Client: The target is a DUF3850 domain-containing protein from an unclassified Pseudoalteromonas: MTTHRLKIAPEYFGLVSVGMKTAEVRLNDRNYREHDYLYLCEFKNNEYTGRTVLVQVTHVLSSDEFPSGLKDGYCVLSFDIACVHFKFRG

The starting nanobody, numbered sequentially along its chain: QVQLVESGGGLVQSGDSLRLSCTASGRTISRFELGWYRQAPGKRRELVADITSNGYADYADSVKGRFTISRDNTKDTVYLQMNSLKPEDTAVYYCNAFDGDYIRDYWGKGTQVTVSS

Here is the predicted structure of the unmutated complex.
């Protein structure tokens, strides 16, 4: 298992950080596996804000499993919160 | 411990091309996410391009179609090919490597790119 750094928009970061959003639809550009971590880094105006949330992948639905609902190469990453970190910008 | 050394910066004219290189030492980078960032005087550091361990690249809108990121894992090196350079591309360019095993960033010291009109 490994950790994947991903950019996330502020509105979705907020929802993930409080446990309201528990899935992400992503291009499978990193070969995501169950038990991998997603290091979701809030990203706005072409820069990282310093806020992060760590989630653990619980399931990966690939496009070949559901081709009528997912564009080729995409997956749905289901996850649970592992850790939330808010960093004061220095 | 990983050390990153950038090279290939310099002074060029508008419309020119330049290729930046960043070589890692200490550990192999095949599992790392790699990226190029830049910082112009008086501005915040911004992402230019990044590339996953599987070779998938992403770009800032301002450089799409002009810049290409690539990696050579056998040489522990990441590249940035910069074509059709503009004065607004003037900045210090920094190499970044993200190690997902330890959730750790490594940064180079930067290389200056200056584009005159």
């Amino acid at each position: 298992m490994t950790t994947h750094r991903l950019k996330i928009a502020p509105e979705y970061f907020g929802l993930v950080s409080v446990g309201m959003k528990t899935a992400e639809v992503r291009l499978n550009d990193r070969n995501y596996r169950e038990h991998d971590y997603l290091y979701l880094c809030e990203f706005k105006n072409n820069e990282y804000t310093g806020r992060t949330v760590l989630v653990q992948v619980t399931h990966v639905l690939s496009s070949d499993e559901f081709p009528s609902g997912l564009k080729d190469g995409y997956c749905v990453l289901s996850f649970d919160i592992a850790c939330v970190h808010f960093k004061f910008r220095g | 411990q990983v050390q990153l050394v950038e090279s290939g910066g310099g002074l060029v004219q508008s419309g020119d091309s330049l290729r930046l290189s960043c070589t890692a030492s200490g550990r192999t980078i095949s599992r790392f996410e790699l990226g190029w960032y830049r910082q112009a005087p008086g501005k915040r550091r911004e992402l230019v391009a990044d590339i996953t361990s599987n070779g998938y690249a992403d770009y800032a809108d301002s450089v799409k179609g002009r810049f290409t990121i690539s990696r050579d894992n056998t040489k522990d090196t990441v590249y940035l090919q910069m074509n059709s350079l503009k004065p607004e591309d003037t900045a210090v360019y920094y190499c970044n490597a993200f190690d997902g095993d330890y959730i750790r960033d490594y940064w180079g010291k930067g290389t200056q790119v200056t584009v005159s009109s």

Consultant: Every structure and outcome here is computed rather than measured.

Client: The binder's Gly100, in CDR3, hydrogen-bonds through its backbone to the target's Thr3. Would the binder bind better or worse after swapping Gly100 to Asn?

Consultant: Far worse, by the prediction. No reliable bound structure emerges. Gly100 pairs with a target strand, backbone to backbone, and that close approach may leave little room for a side chain.

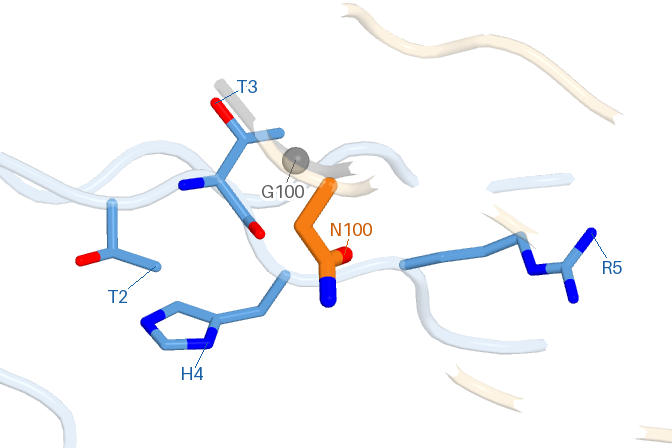
Gly100 to Asn near the target's Thr2, Thr3, His4 and Arg5, with the old side chain gray, the new one orange and target residues blue. Dashes in these pictures mark polar contacts in a single prediction; the discussion ignores those that don't recur across predictions.

Client: At that same contact with Thr3, is Gly100 to Ser enhancing, neutral or detrimental?

Consultant: Detrimental, as modelled. Ser100 only grazes Thr3. The binder's Tyr37 also loses the target's Tyr48, and its Thr52 loses a hydrogen bond to the target's Asp29. Even a small side chain seems to unsettle the wider fit.

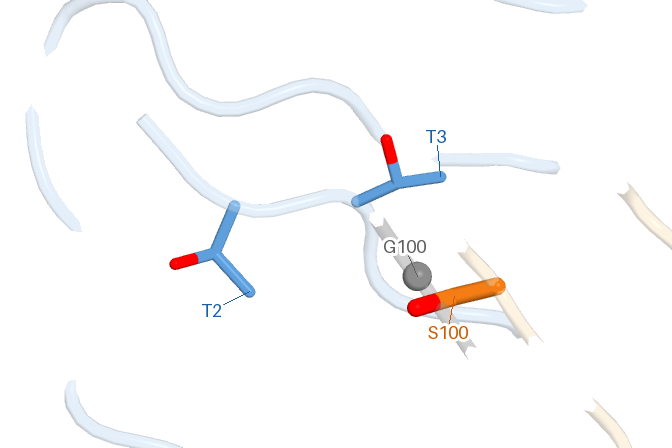
Gly100 to Ser beside the target's Thr2 and Thr3.

Client: The binder's Asp50, in CDR2, forms a salt bridge with the target's Lys7. Is Asp50 to Arg expected to enhance or reduce affinity?

Consultant: It is expected to reduce it sharply. The complex can no longer be modelled with confidence. The swap removes the partner for Lys7 and probably brings like charges together.

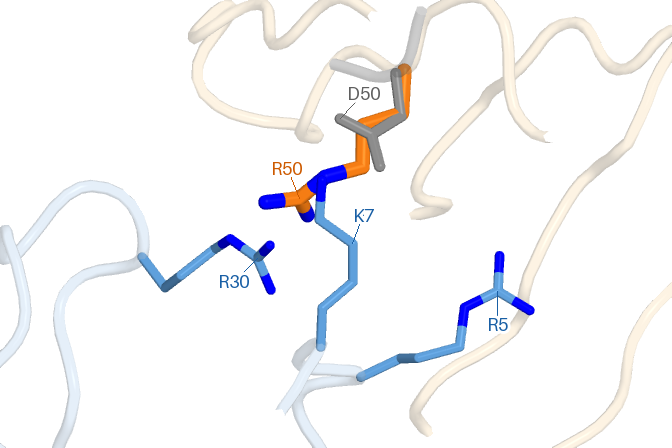
Asp50 to Arg with the target's Arg5, Lys7 and Arg30.

Client: Also in CDR2, Thr52 hydrogen-bonds to the backbone of the target's Asp29 and rests against its Arg30. Does the Thr52 to Ala variant bind more tightly than the running best?

Consultant: No, predicted binding is weaker. Ala52 keeps only a faint contact with Asp29. It has no hydroxyl and less bulk, so it probably gives up both the bond and the fit against this loop.

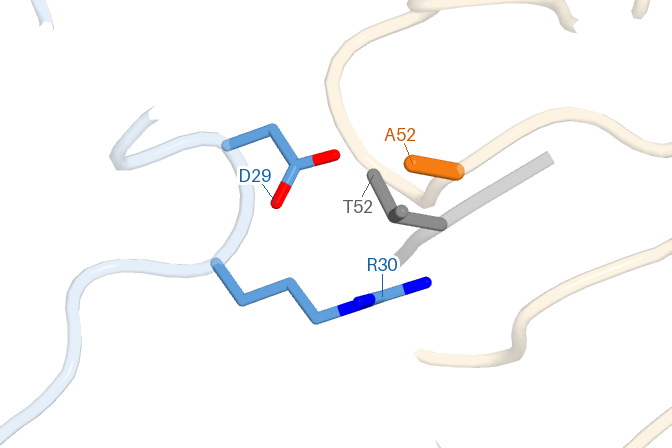
Thr52 to Ala beside the target's Asp29 and Arg30.

Client: The binder's Phe98, in CDR3, lies against the target's Arg5 and Tyr39. Does Phe98 to Trp compromise recognition?

Consultant: No, predicted recognition improves, and this becomes the running best. Trp98 keeps both contacts and adds a hydrogen bond to the backbone of the target's Thr3. The binder's Thr52 gains packing against Asp29, while its Gly100 gives up a bond to the Thr3 side chain and its Ile103 leaves Tyr39. The likely advantage is that tryptophan offers a broad aromatic face along with a ring NH, which phenylalanine lacks.

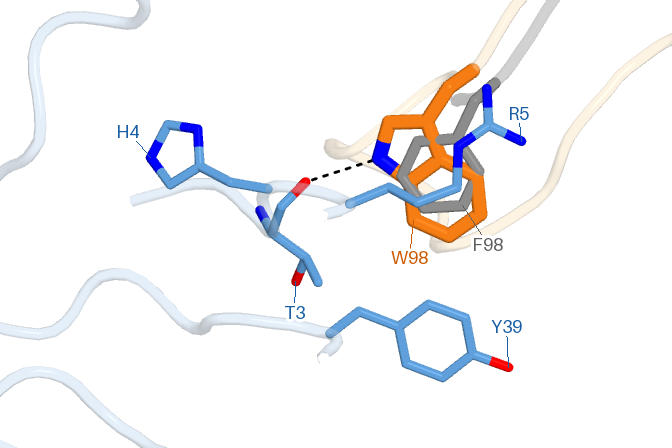
Phe98 to Trp among the target's Thr3, His4, Arg5 and Tyr39.

Client: Further along CDR3, Asp101 hydrogen-bonds to the target's Thr2. How would Asp101 to Asn change the interaction?

Consultant: The prediction is that it would weaken it. Asn101 still bonds to Thr2. Elsewhere, the binder's Glu33 gains a salt bridge with Arg5 and its Asn54 loses contact with Asp29. These contacts don't clearly explain the drop, though a negative charge may help so near the target's amino terminus.

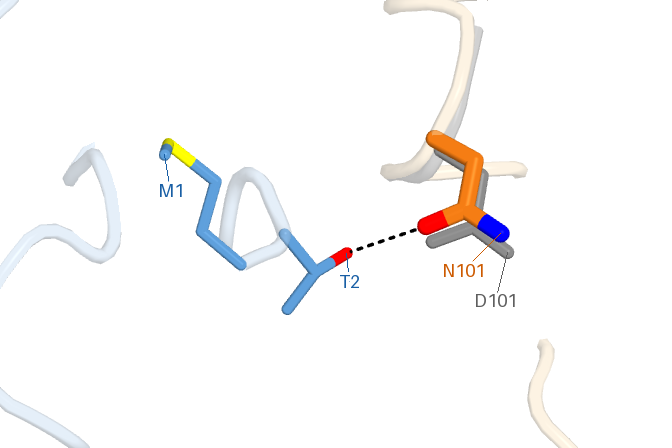
Asp101 to Asn near the target's Met1 and Thr2.

Client: The binder's Tyr56, in CDR2, sits against the target's Leu27 and Asp29. Would binding be better or worse after Tyr56 to Gln?

Consultant: Neither, it is predicted to be similar, so Tyr56 stays. Gln56 reaches the same residues, which suggests that an aromatic ring is unnecessary here.

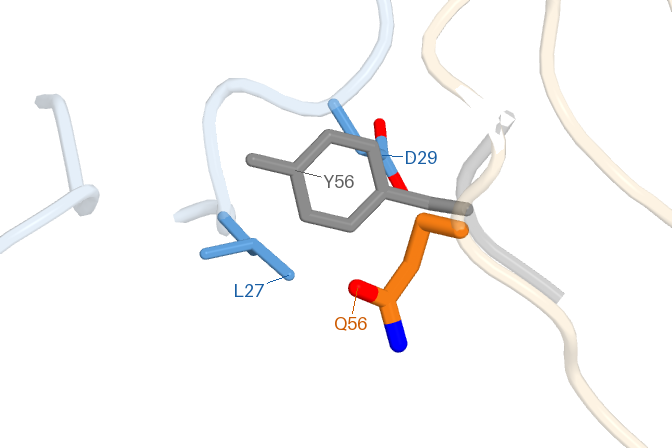
Tyr56 to Gln beside the target's Leu27 and Asp29.

Client: Given those same contacts with Leu27 and Asp29, how would you classify Tyr56 to Glu?

Consultant: Neutral in the predictions, and Tyr56 again stays. Glu56 touches Asp29 but no longer Leu27. Neither that loss nor placing one acid near another carries an evident cost, so this position seems forgiving.

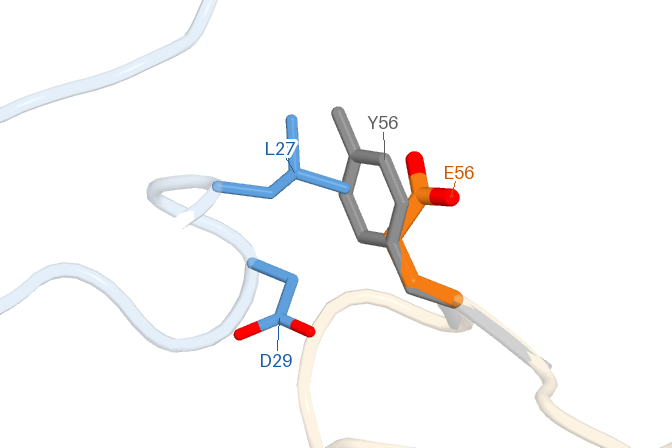
Tyr56 to Glu beside the target's Leu27 and Asp29.

Client: In the running best, the backbone of Gly100 hydrogen-bonds to the target's Thr2 and Thr3. Is Gly100 to Asp expected to raise or lower affinity?

Consultant: It is expected to lower it greatly. No dependable binding arrangement is found. As with Asn and Ser, the side chain may crowd the target strand, or the loop may need a backbone shape that only glycine adopts easily.

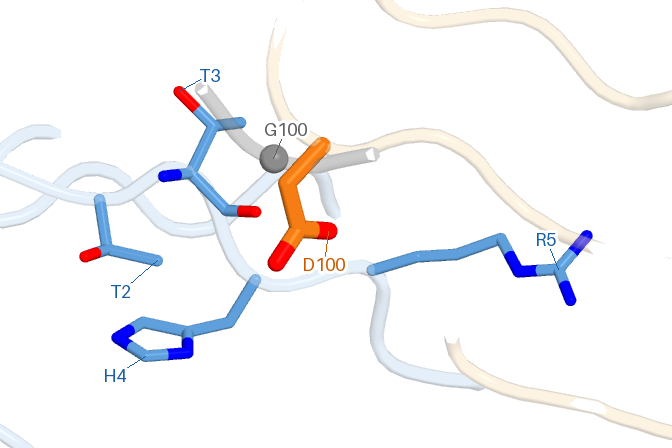
Gly100 to Asp near the target's Thr2, Thr3, His4 and Arg5.

Client: The binder's Asp105, in CDR3, makes a salt bridge with the target's Arg5. Does the Asp105 to Glu variant bind more tightly than the running best?

Consultant: Yes, it is predicted to bind more tightly, and it becomes the running best, alongside Trp98. Glu105 keeps the salt bridge and also leans on the target's Phe88. Its extra methylene probably supplies the reach for that packing while preserving the charge.

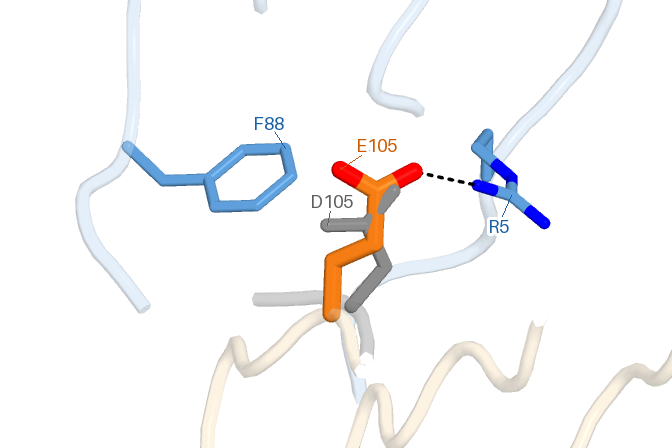
Asp105 to Glu with the target's Arg5 and Phe88.

Client: The binder's Asn96, at the start of CDR3, hydrogen-bonds to the target's Arg5. Does Asn96 to Leu compromise recognition?

Consultant: Yes, severely, in the prediction. Leu96 hardly meets Arg5. Leucine is similar in size but cannot accept a hydrogen bond, so the arginine likely loses a needed polar partner.

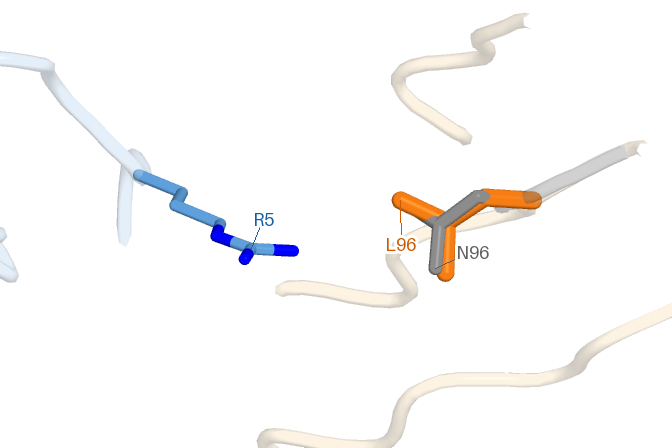
Asn96 to Leu beside the target's Arg5.

Client: Starting from that same bond to Arg5, how would Asn96 to Gly change the interaction?

Consultant: It is expected to weaken it greatly. The nanobody has no convincing placement on the target. Since both a greasy side chain and an absent one fare badly, the amide's hydrogen bond is probably what matters.

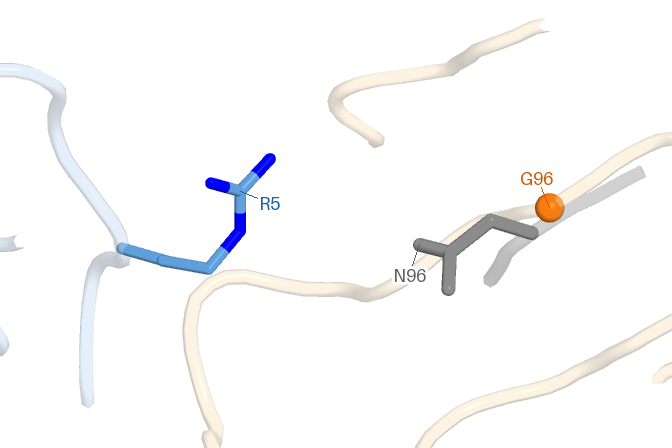
Asn96 to Gly beside the target's Arg5.

Client: With Trp98 and Glu105 in place, Gly100 still bonds to the target's Thr2 and Thr3. Would binding now be better or worse after Gly100 to Asn?

Consultant: Far worse, apparently, as predicted for the starting design. Again there is no trustworthy complex. The gains elsewhere in CDR3 do not seem to relax the need for glycine.

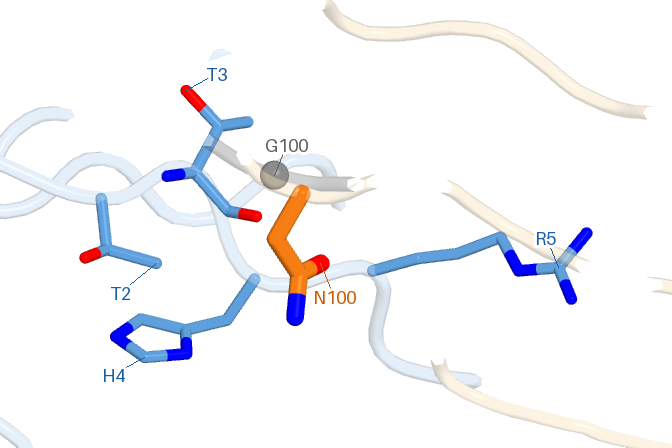
Gly100 to Asn near the target's Thr2, Thr3, His4 and Arg5.

Client: The binder's Asp50 still pairs with the target's Lys7. Is Asp50 to Gly enhancing, neutral or detrimental?

Consultant: Strongly detrimental, as computed. The bound arrangement becomes uncertain. Glycine brings neither bulk nor repelling charge, so the lost salt bridge is the simplest explanation shared with the Arg variant.

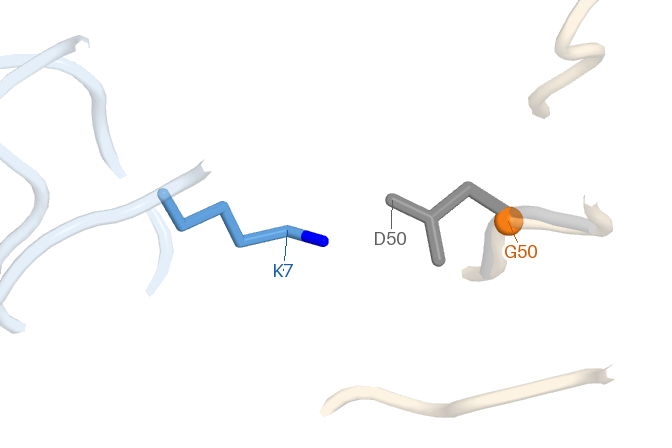
Asp50 to Gly, with the variant laid onto the earlier design's pose beside the target's Lys7.

Client: The binder's Asn54, in CDR2, rests on the target's Asp29 and Arg30. Is Asn54 to Leu expected to enhance or reduce affinity?

Consultant: It is expected to enhance it, and Leu54 joins Trp98 and Glu105 in the running best. It keeps both contacts and extends to the target's Asn31. The asparagine was packing rather than hydrogen-bonding to the target, so leucine probably sacrifices little and covers the nonpolar parts of this loop better.

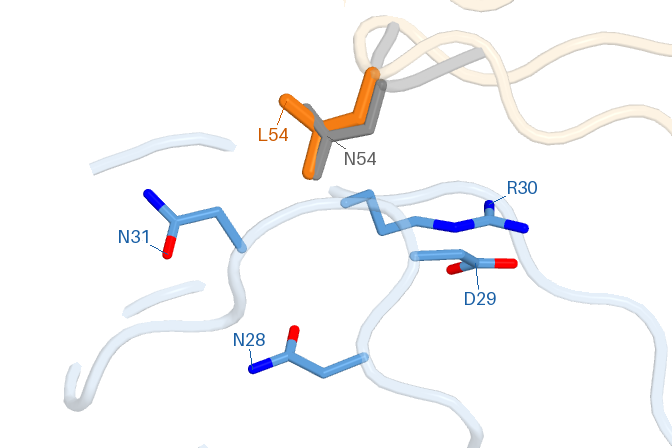
Asn54 to Leu along the target's Asn28, Asp29, Arg30 and Asn31.

Client: The binder's Glu33, in CDR1, lies against the target's Arg30 and forms a salt bridge with it. Does the Glu33 to Pro variant bind more tightly than the running best?

Consultant: No, predicted binding is much weaker. Pro33 makes no lasting contact with the target. The binder's Leu54 also loses Asn31, and its Trp98 loses packing against Thr3 and Phe88. Proline removes the charge and may also distort the backbone, and this variant cannot separate those effects.

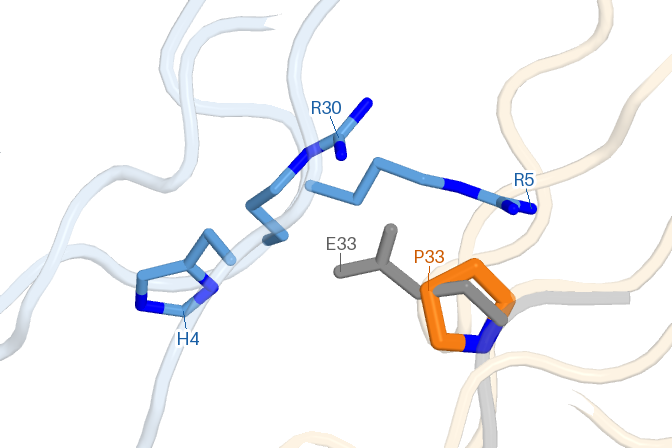
Glu33 to Pro with the target's His4, Arg5 and Arg30.

Client: The binder's Arg104, in CDR3, hydrogen-bonds to the backbone of the target's Arg89. Does Arg104 to Tyr compromise recognition?

Consultant: Yes, predicted recognition is badly compromised. The modelling settles on no credible complex. A stiff ring may be unable to reach the backbone as a long, flexible arginine does, though that bond alone may not explain so large a loss.

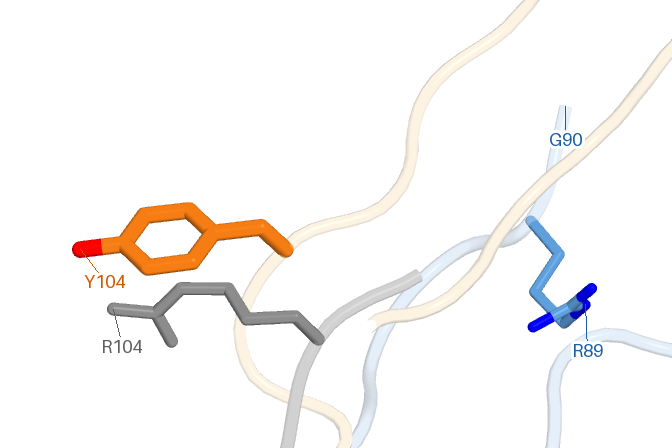
Arg104 to Tyr near the target's Arg89 and Gly90.

Client: Which design is best overall?

Consultant: The one carrying Asn54 to Leu, Phe98 to Trp and Asp105 to Glu. It has a confidently modelled interface and is predicted to bind far better than the start: QVQLVESGGGLVQSGDSLRLSCTASGRTISRFELGWYRQAPGKRRELVADITSLGYADYADSVKGRFTISRDNTKDTVYLQMNSLKPEDTAVYYCNAWDGDYIREYWGKGTQVTVSS

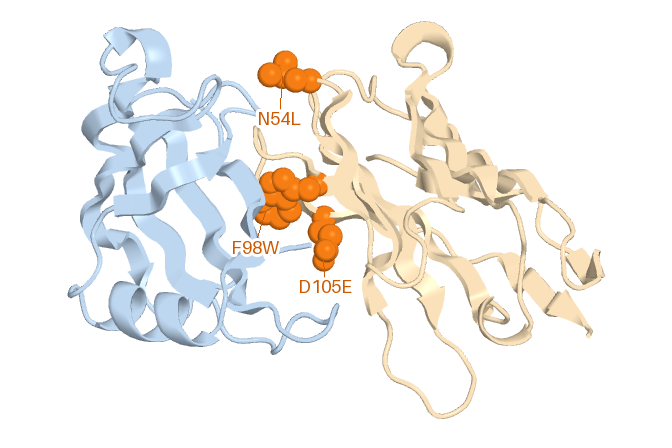
The whole final complex, with the target pale blue, the binder pale orange and the side chains that differ from the start as orange spheres.

Client: What does this target want from a binder?

Consultant: The predictions favor polar partners for its basic residues: Asp50 for the target's Lys7, Glu33 for its Arg30, and Asn96 and Glu105 for its Arg5. They also favor Gly100 against the strand at Thr3, an acidic Asp101 by Thr2, the hydroxyl of Thr52 at the Asp29 backbone, and Arg104 reaching the Arg89 backbone.

The predicted gains come from keeping contacts while extending them, with a large aromatic donor at binder position 98, a longer acid at 105 and a hydrophobic side chain at 54. Position 56 tolerates Tyr, Gln or Glu. The binder's framework residues Tyr37, Arg44 and Leu47 also meet the target, around Phe43 to Tyr48, but no variant tests them.

The predictions argue against adding a side chain at position 100, removing or reversing the charge at 50, neutralizing 101, placing proline at 33, or stripping away the hydrogen-bonding groups at 52 and 96. They also disfavor trading Arg104 for tyrosine.